Side-chain substitutions in a nanobody against BamE

A glutamate, the only acidic residue in the site, sits on a helix of the outer membrane protein assembly factor BamE from Nitrobacteraceae. The surface around it, built from helices and loops, is the target of a 122-residue nanobody.

Target sequence: MRVLGVVALAAALCGCAFQRAQVAQDARAQMVGMSKEQVLACMGPPANKAAEGQTEVWSYNSGDGTVVASGSASYGSFSGRSSQRFCHINVVMSGGGVAAVNYQGPTGGLITAGEQCAYAVDPCVKKQ

Starting nanobody: DVQLVESGGGLVQPGGSLRLSCAASGRTSDIASMGWFRQAPGKEREFIGAIRLSNGYTYYALSEKGRFTISRDNSKNTLYLQMNSLRPEDTAVYYCAALDRRRGTPNGILYWGQGTLVTVSS

Computed backbone of the complex, before any changes:
């Protein structure tokens, strides 16, 4: 059944998506102070760089290609749309070190915001 | 804590191939990624590519344009760089690096090898 399938999919993803959202949040704190070489080692080359004075912004794209179907069912009919989830990541560098990490885009669901960002930043996060 | 030793550098003719090795020893269990950098005389150190050790995913600088391949030994203590279609502009000292993410301060530790010289010349 379509309703049962939607509930089962949501239940299957919540645990892993929660963990990824936490990884993404941890990365925002833990990456501050990393050198350019450390960022290259854990994230690879940026898709784009912008520089102004001592400030550089390295931009990355992250995601697993998740397509979120949304729709309504009414009186025996279904109308749906789909959109892709992803994360656009800006690593802001000042004086050669990471000053901030910012996430943009449809990075997750209501309770899993940021989870799409984890795919790029996970190797930069400390393990226990 | 981690020691990295590169080998396999040398003189090669343009169009040739060379395989570099990087042996890791010491406290290697917490290394998150390993990669290759190079530095030509008078130039800044340049990123080549890296491999995420947890799943084997590789990423490369766009400038290498598919000529270089990173791989590792099943024991995960040796990193390789296969370089094909070599050109004189690939002449540089090649460095292996390893990112250790378990050491608990805000920054991880990036370990470096001593480097191995690759010269591409006819």
């Amino acid at each position: 059944m379509r309703v049962l399938g939607v509930v089962a999919l949501a239940a299957a993803l919540c645990g892993c998506a929660f963990q990824r959202a936490q990884v993404a949040q941890d990365a925002r704190a833990q990456m501050v102070g990393m050198s350019k070489e450390q960022v290259l080692a854990c994230m690879g080359p940026p898709a784009n760089k912008a520089a102004e004075g001592q400030t550089e912004v390295w931009s990355y794209n992250s995601g697993d290609g998740t397509v979120v179907a949304s729709g309504s069912a009414s009186y025996g009919s279904f109308s749906g749309r789909s959109s892709q989830r992803f994360c656009h990541i800006n690593v802001v560098m000042s004086g050669g070190g990471v000053a901030a990490v910012n996430y943009q885009g449809p990075t997750g669901g209501l309770i899993t915001a940021g989870e799409q960002c984890a795919y790029a930043v996970d190797p930069c996060v400390k393990k226990q | 804590d981690v020691q990295l030793v590169e080998s396999g550098g040398g003189l090669v003719q343009p169009g040739g191939s060379l395989r570099l090795s990087c042996a890791a020893s010491g406290r290697t269990s917490d290394i998150a990624s390993m990669g290759w950098f190079r530095q030509a005389p008078g130039k800044e150190r340049e990123f080549i590519g890296a491999i995420r050790l947890s799943n084997g995913y590789t990423y490369y600088a766009l400038s290498e344009k598919g000529r270089f391949t990173i791989s590792r030994d099943n024991s995960k203590n040796t990193l390789y760089l296969q370089m094909n279609s070599l050109r004189p502009e690939d002449t540089a000292v090649y460095y292996c690096a390893a990112l250790d993410r378990r050491r608990g301060t805000p920054n991880g530790i990036l370990y470096w090898g001593q480097g191995t010289l690759v010269t591409v010349s006819s």

Every structure and every effect on binding described here is a computed judgment of a predicted interface, with nothing measured. Numbering runs sequentially along each chain and follows no antibody scheme. Each design alters the incumbent, the best design so far, and is compared with it.

In the computational screen, L to K at position 110 is predicted to weaken binding greatly. This leucine in CDR3, the third binding loop, lies against target E37 and Q38, and with lysine the binder has no reliable placement. A positive charge might seem to suit the glutamate, but the position probably calls for nonpolar packing.

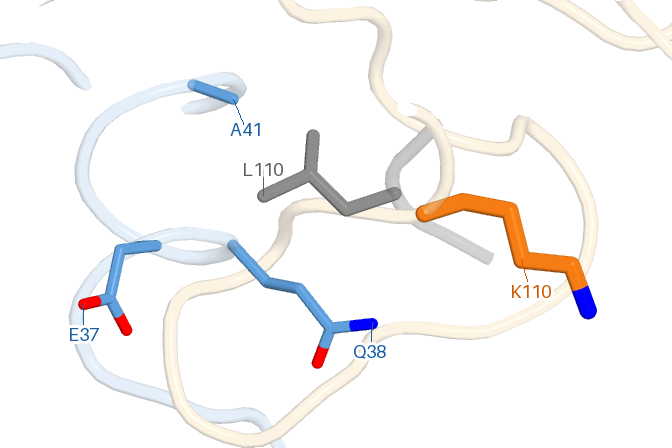
L to K at position 110, overlaid on the incumbent's pose, with the old side chain gray, the new one orange, and target E37, Q38 and A41 blue. Throughout, dashed lines are the polar contacts of just the one model drawn; the discussion ignores those that don't recur across predictions.

Predicted affinity for the variant with R to Y at position 102 stays about the same. The CDR3 arginine has no steady partner, and tyrosine only grazes target K126. Binder R103 gains contact with target Q128, while binder F37 leaves target L40 and binder N107 loses its hydrogen bond to target G33. The incumbent stays.

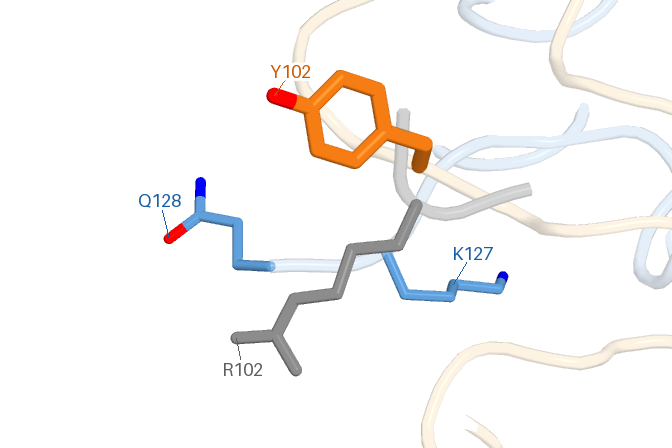
R to Y at position 102, with target K127 and Q128.

Changing R to H at position 52 leaves the binder's modelled hold much as it was. Both CDR2 side chains rest on target P123, and histidine trades a hydrogen bond to the target backbone at Y119 for one at C42. The exchange appears even, and arginine is retained.

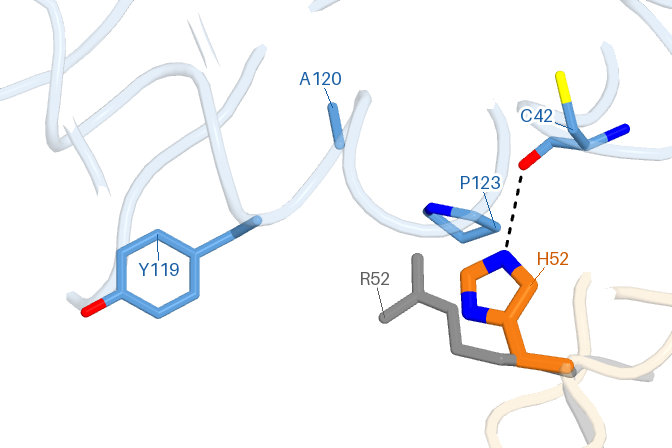
R to H at position 52, with target C42, Y119, A120 and P123.

Predicted binding, given N to G at position 107, stays roughly level. The CDR3 asparagine touches target G33 and M34 and bonds to the G33 backbone, whereas glycine pairs backbone to backbone with target Q30. That may offset the losses, which include hydrogen bonds from binder R52 and Y59. The substitution is not kept.

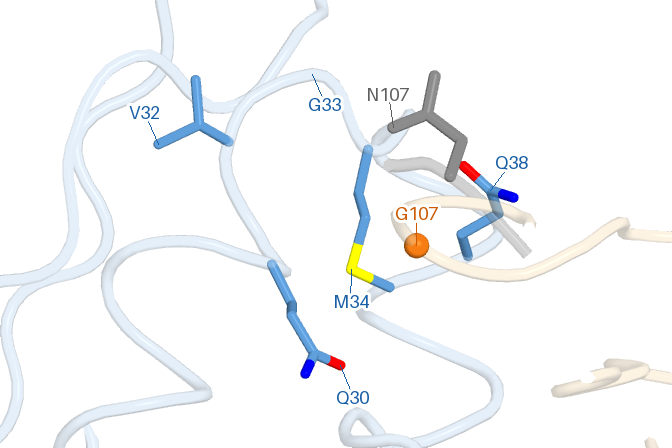
N to G at position 107, with target Q30, G33 and M34.

Under R to F at position 103, computed affinity moves downward. This CDR3 arginine only brushes target K126, yet the variant cannot be placed with confidence. So faint a contact does not explain the loss.

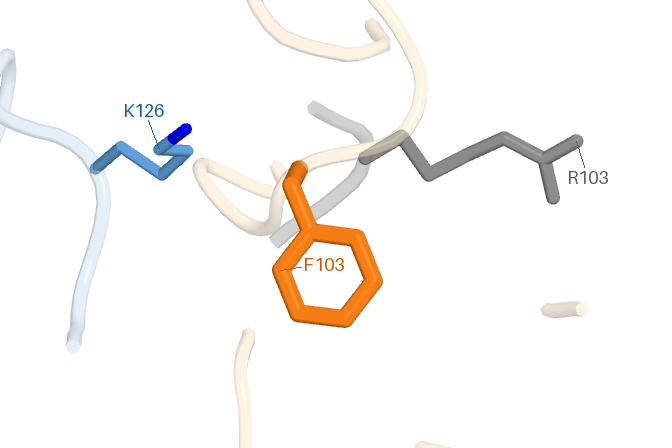
R to F at position 103, with target K126.

Consider L to W at position 110. Expected affinity is lowered, and leucine's packing against target E37 and Q38 gives way to an uncertain complex. Tryptophan is hydrophobic but much bulkier, so shape seems to matter here as well as polarity.

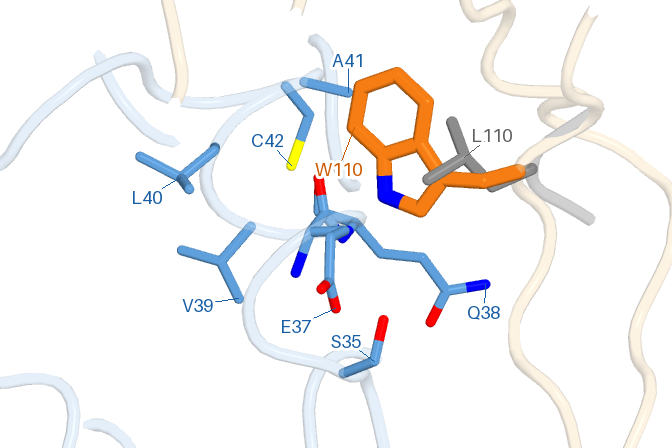
L to W at position 110, overlaid on the incumbent's pose, with target E37, Q38, L40 and A41.

In the screen, A to P at position 32 is predicted to strengthen binding. The CDR1 alanine hardly reaches target P123, while proline packs against it and may also stiffen the loop. Binder R45 gains a salt bridge to target E37, binder A50 meets target A41, and binder R101 bonds to the backbone of target Q30. Although binder F37, F47 and Y59 give up some contacts, this design becomes the incumbent.

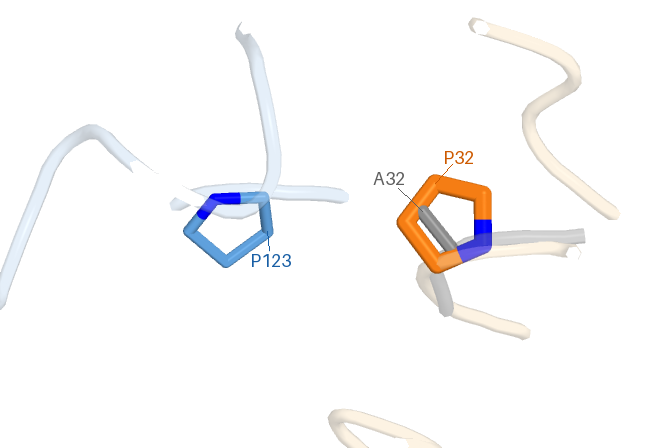
A to P at position 32, with target P123.

Predicted affinity for the variant with R to L at position 101 goes down sharply. The CDR3 arginine bonds to the target backbone at Q30 and C124 and lies along target M34, C124 and K126. Leucine's side chain cannot form hydrogen bonds, which may matter in this sequence context, and no dependable pose emerges.

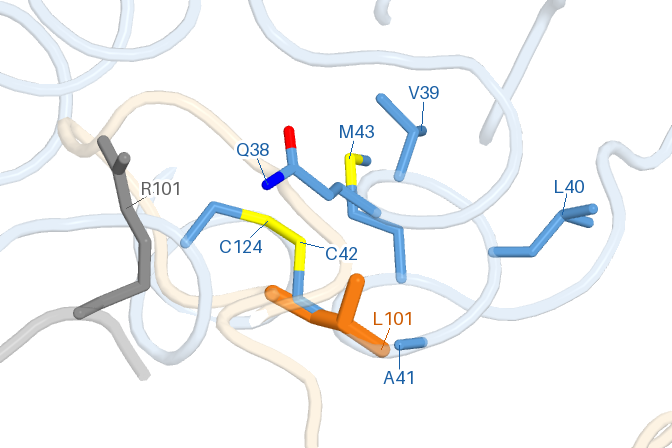
R to L at position 101, overlaid on the incumbent's pose, with target Q38, C42 and C124.

Changing S to Y at position 33 leaves the modelled hold far looser. The small CDR1 serine hydrogen-bonds to the backbone of target A41, while the tyrosine variant finds no settled position. Its hydroxyl, at the end of a large ring, presumably cannot occupy the same spot.

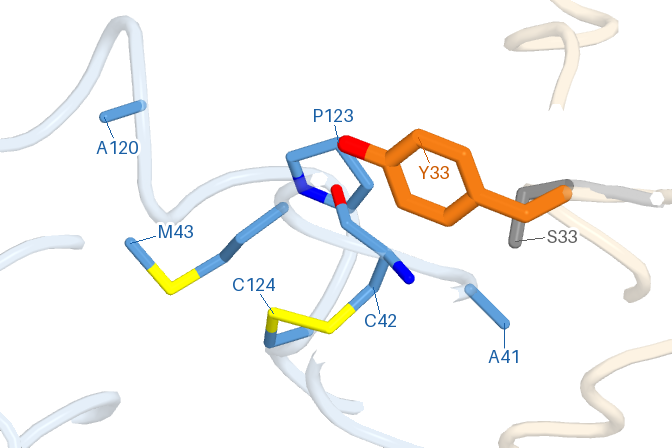
S to Y at position 33, overlaid on the incumbent's pose, with target A41, C42 and P123.

Computed binding, given R to P at position 101, drops steeply. Arginine's bonds to target Q30 and C124 give way to an unreliable pose. Proline donates no hydrogen bonds and restricts the backbone, so it may also distort CDR3.

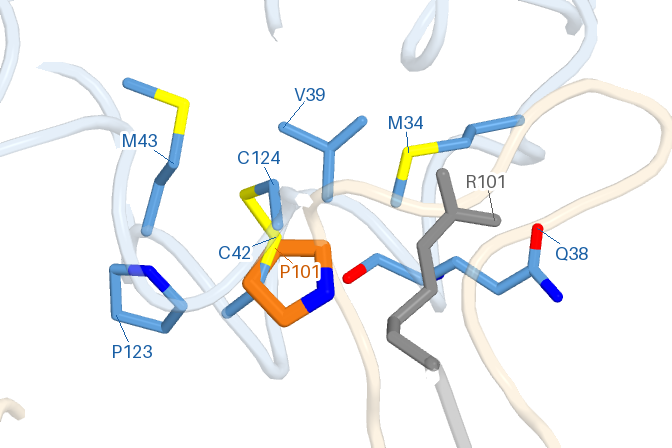
R to P at position 101, overlaid on the incumbent's pose, with target M34, Q38 and C124.

Under L to V at position 110, predicted affinity moves far downward. Leucine spans target E37 and Q38, but valine yields no convincing complex. Shorter and branched nearer the backbone, it probably cannot fill the same space.

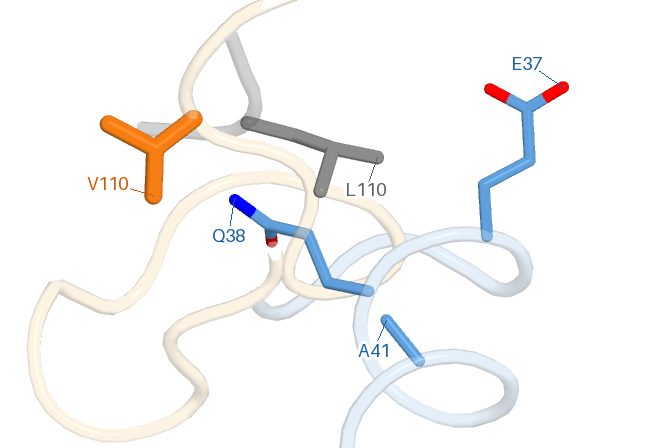
L to V at position 110, overlaid on the incumbent's pose, with target E37, Q38 and A41.

Consider I to E at position 109. Expected affinity is raised, and E109 joins P32 in the incumbent. Either CDR3 residue only skims target Q38, so direct contacts do not explain the gain. Elsewhere, binder R103 settles against target K126 and binder F47 leaves target P45. A negative charge may help balance an arginine-rich loop lying near target lysines.

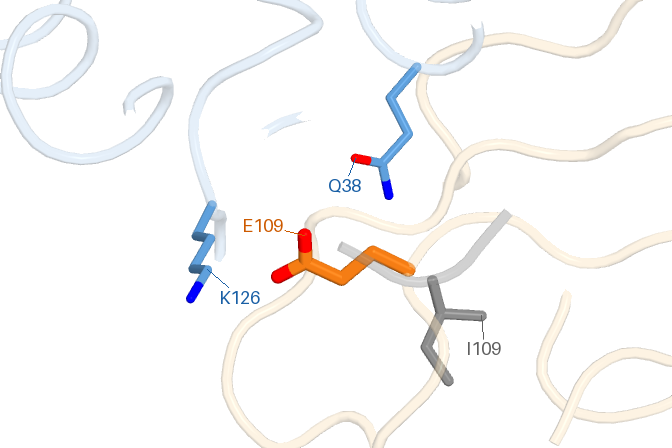
I to E at position 109, with target Q38 and K126.

Screened on this incumbent, R to L at position 101 is predicted to strengthen binding and is carried forward. Leucine gives up arginine's hydrogen bonds and packs along target C124, V125 and K126. Binder R103 lets go of target K126 and K127, while binder N107 engages target V32, G33 and M34. The same substitution fares very poorly with I109, so its effect depends on position 109, perhaps through the way the loop settles.

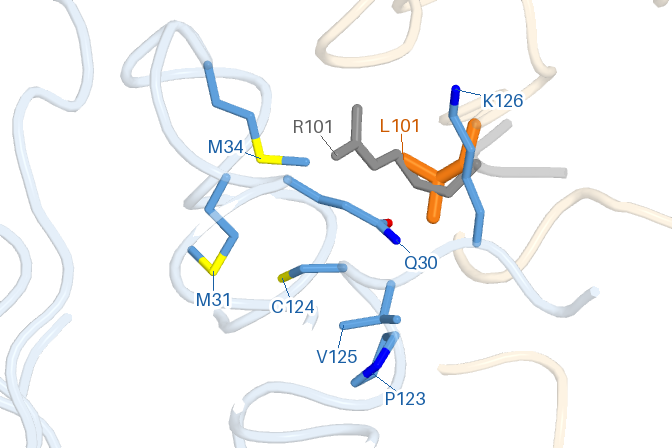
R to L at position 101, with target Q30, C124, V125 and K126.

Predicted affinity for the variant with S to G at position 33 goes down greatly. The hydrogen bond to target A41 disappears, and binder A50, Y59 and N107 lose contacts along the same helix, although binder F47 regains target P45. Together with the tyrosine result, this suggests a need for a hydroxyl on a short side chain.

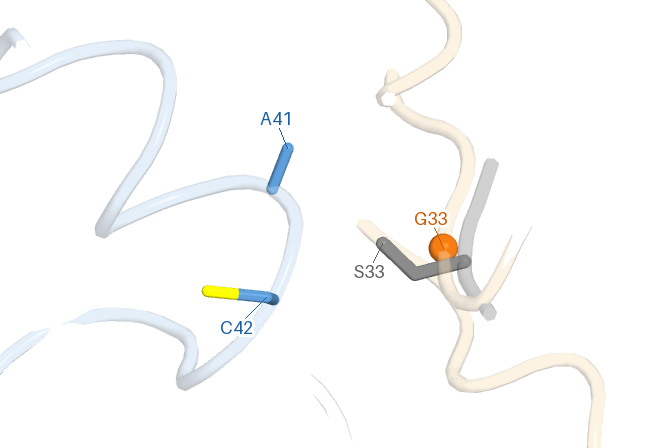
S to G at position 33, with target A41 and C42.

Changing Y to F at position 59 leaves the computed hold looser. The CDR2 ring still covers target M43 and G44 and now reaches target P45, but without a hydroxyl it cannot bond to the backbone of target C42. That is a likely cause, though binder N107 also loses its bond to target V32.

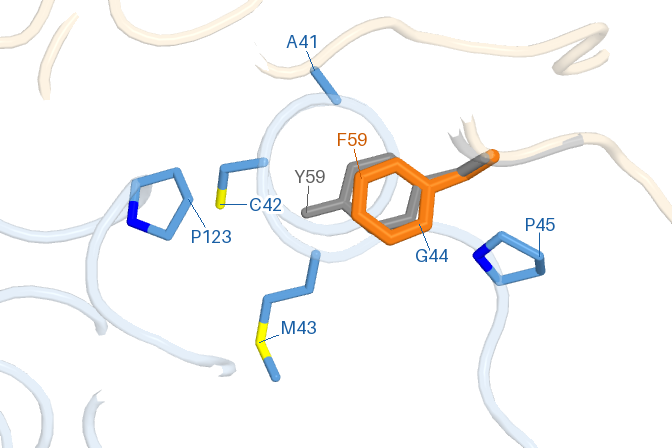
Y to F at position 59, with target C42, M43, G44 and P45.

Modelled binding, given L to V at position 99, stays about level. This CDR3 residue keeps contact with target C42 and shifts from target Q38 to A41, while binder N107 loses several contacts. Either aliphatic side chain seems adequate, and leucine remains.

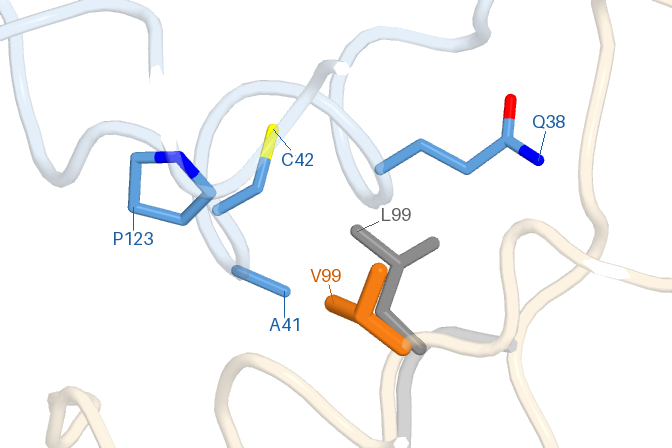
L to V at position 99, with target Q38, A41 and C42.

Under T to Q at position 105, predicted affinity scarcely moves. The CDR3 threonine makes only glancing contact with target K126, and glutamine finds no lasting partner. Little appears to be at stake, and the incumbent stands.

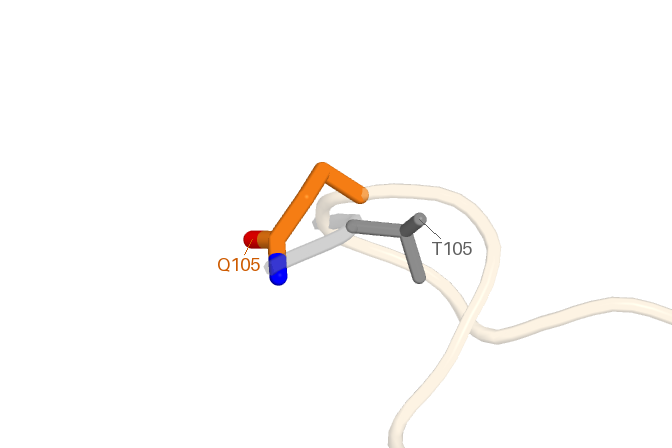
T to Q at position 105, with no target residue near enough to draw.

Consider G to Y at position 104. Expected affinity is lowered. Glycine has no stable contact, tyrosine just reaches target K126, and the backbone of binder R103 gains a bond to that lysine. These contacts do not account for the decline, but CDR3 may need glycine's conformational freedom.

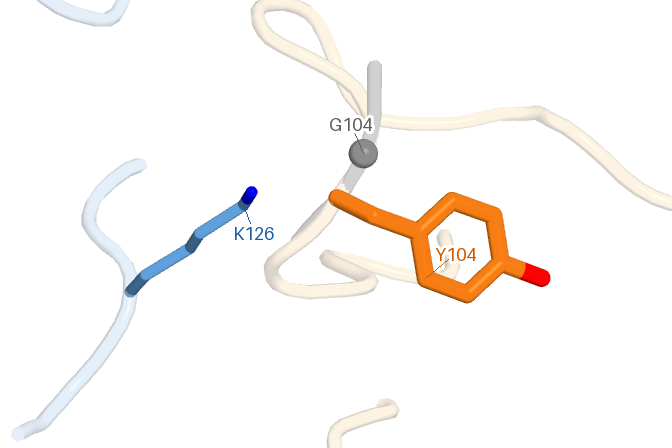
G to Y at position 104, with target K126.

The best design overall carries A to P at position 32, I to E at position 109 and R to L at position 101. It has a confidently modelled interface and is predicted to bind far better than the start.

Final nanobody: DVQLVESGGGLVQPGGSLRLSCAASGRTSDIPSMGWFRQAPGKEREFIGAIRLSNGYTYYALSEKGRFTISRDNSKNTLYLQMNSLRPEDTAVYYCAALDLRRGTPNGELYWGQGTLVTVSS

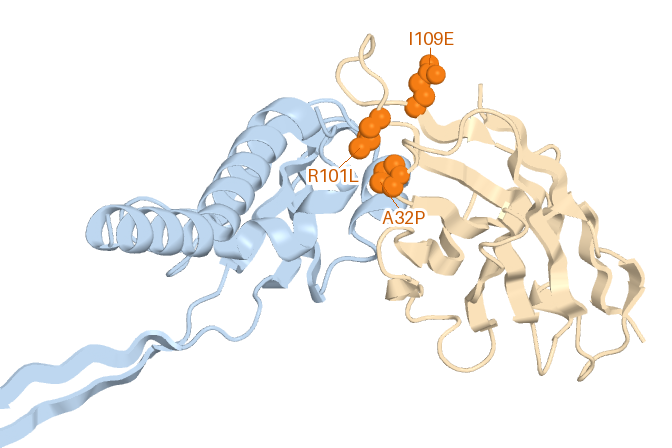
The final complex, with the target pale blue, the binder pale orange and the substituted side chains as orange spheres.

The predictions favor a binder that fits closely around the target helix bearing E37, Q38, A41 and C42. Hydroxyls on binder S33 and Y59 bond to its backbone, and binder L110 packs against its side chains. Framework residues F37, R45 and W112 surround target E37, with the arginine supplying the countercharge. Beside this core, the predictions favor proline at binder position 32 against target P123, and leucine at 101 along target C124 to K126, provided that 109 is glutamate.

Binder positions 52, 99, 102, 105 and 107 tolerate the substitutions tried. The predictions argue against enlarging or removing the serine side chain at 33, dropping the hydroxyl at 59, placing a charged, bulkier or shorter residue at 110, and introducing proline at 101 or the aromatic residues tried at 103 and 104.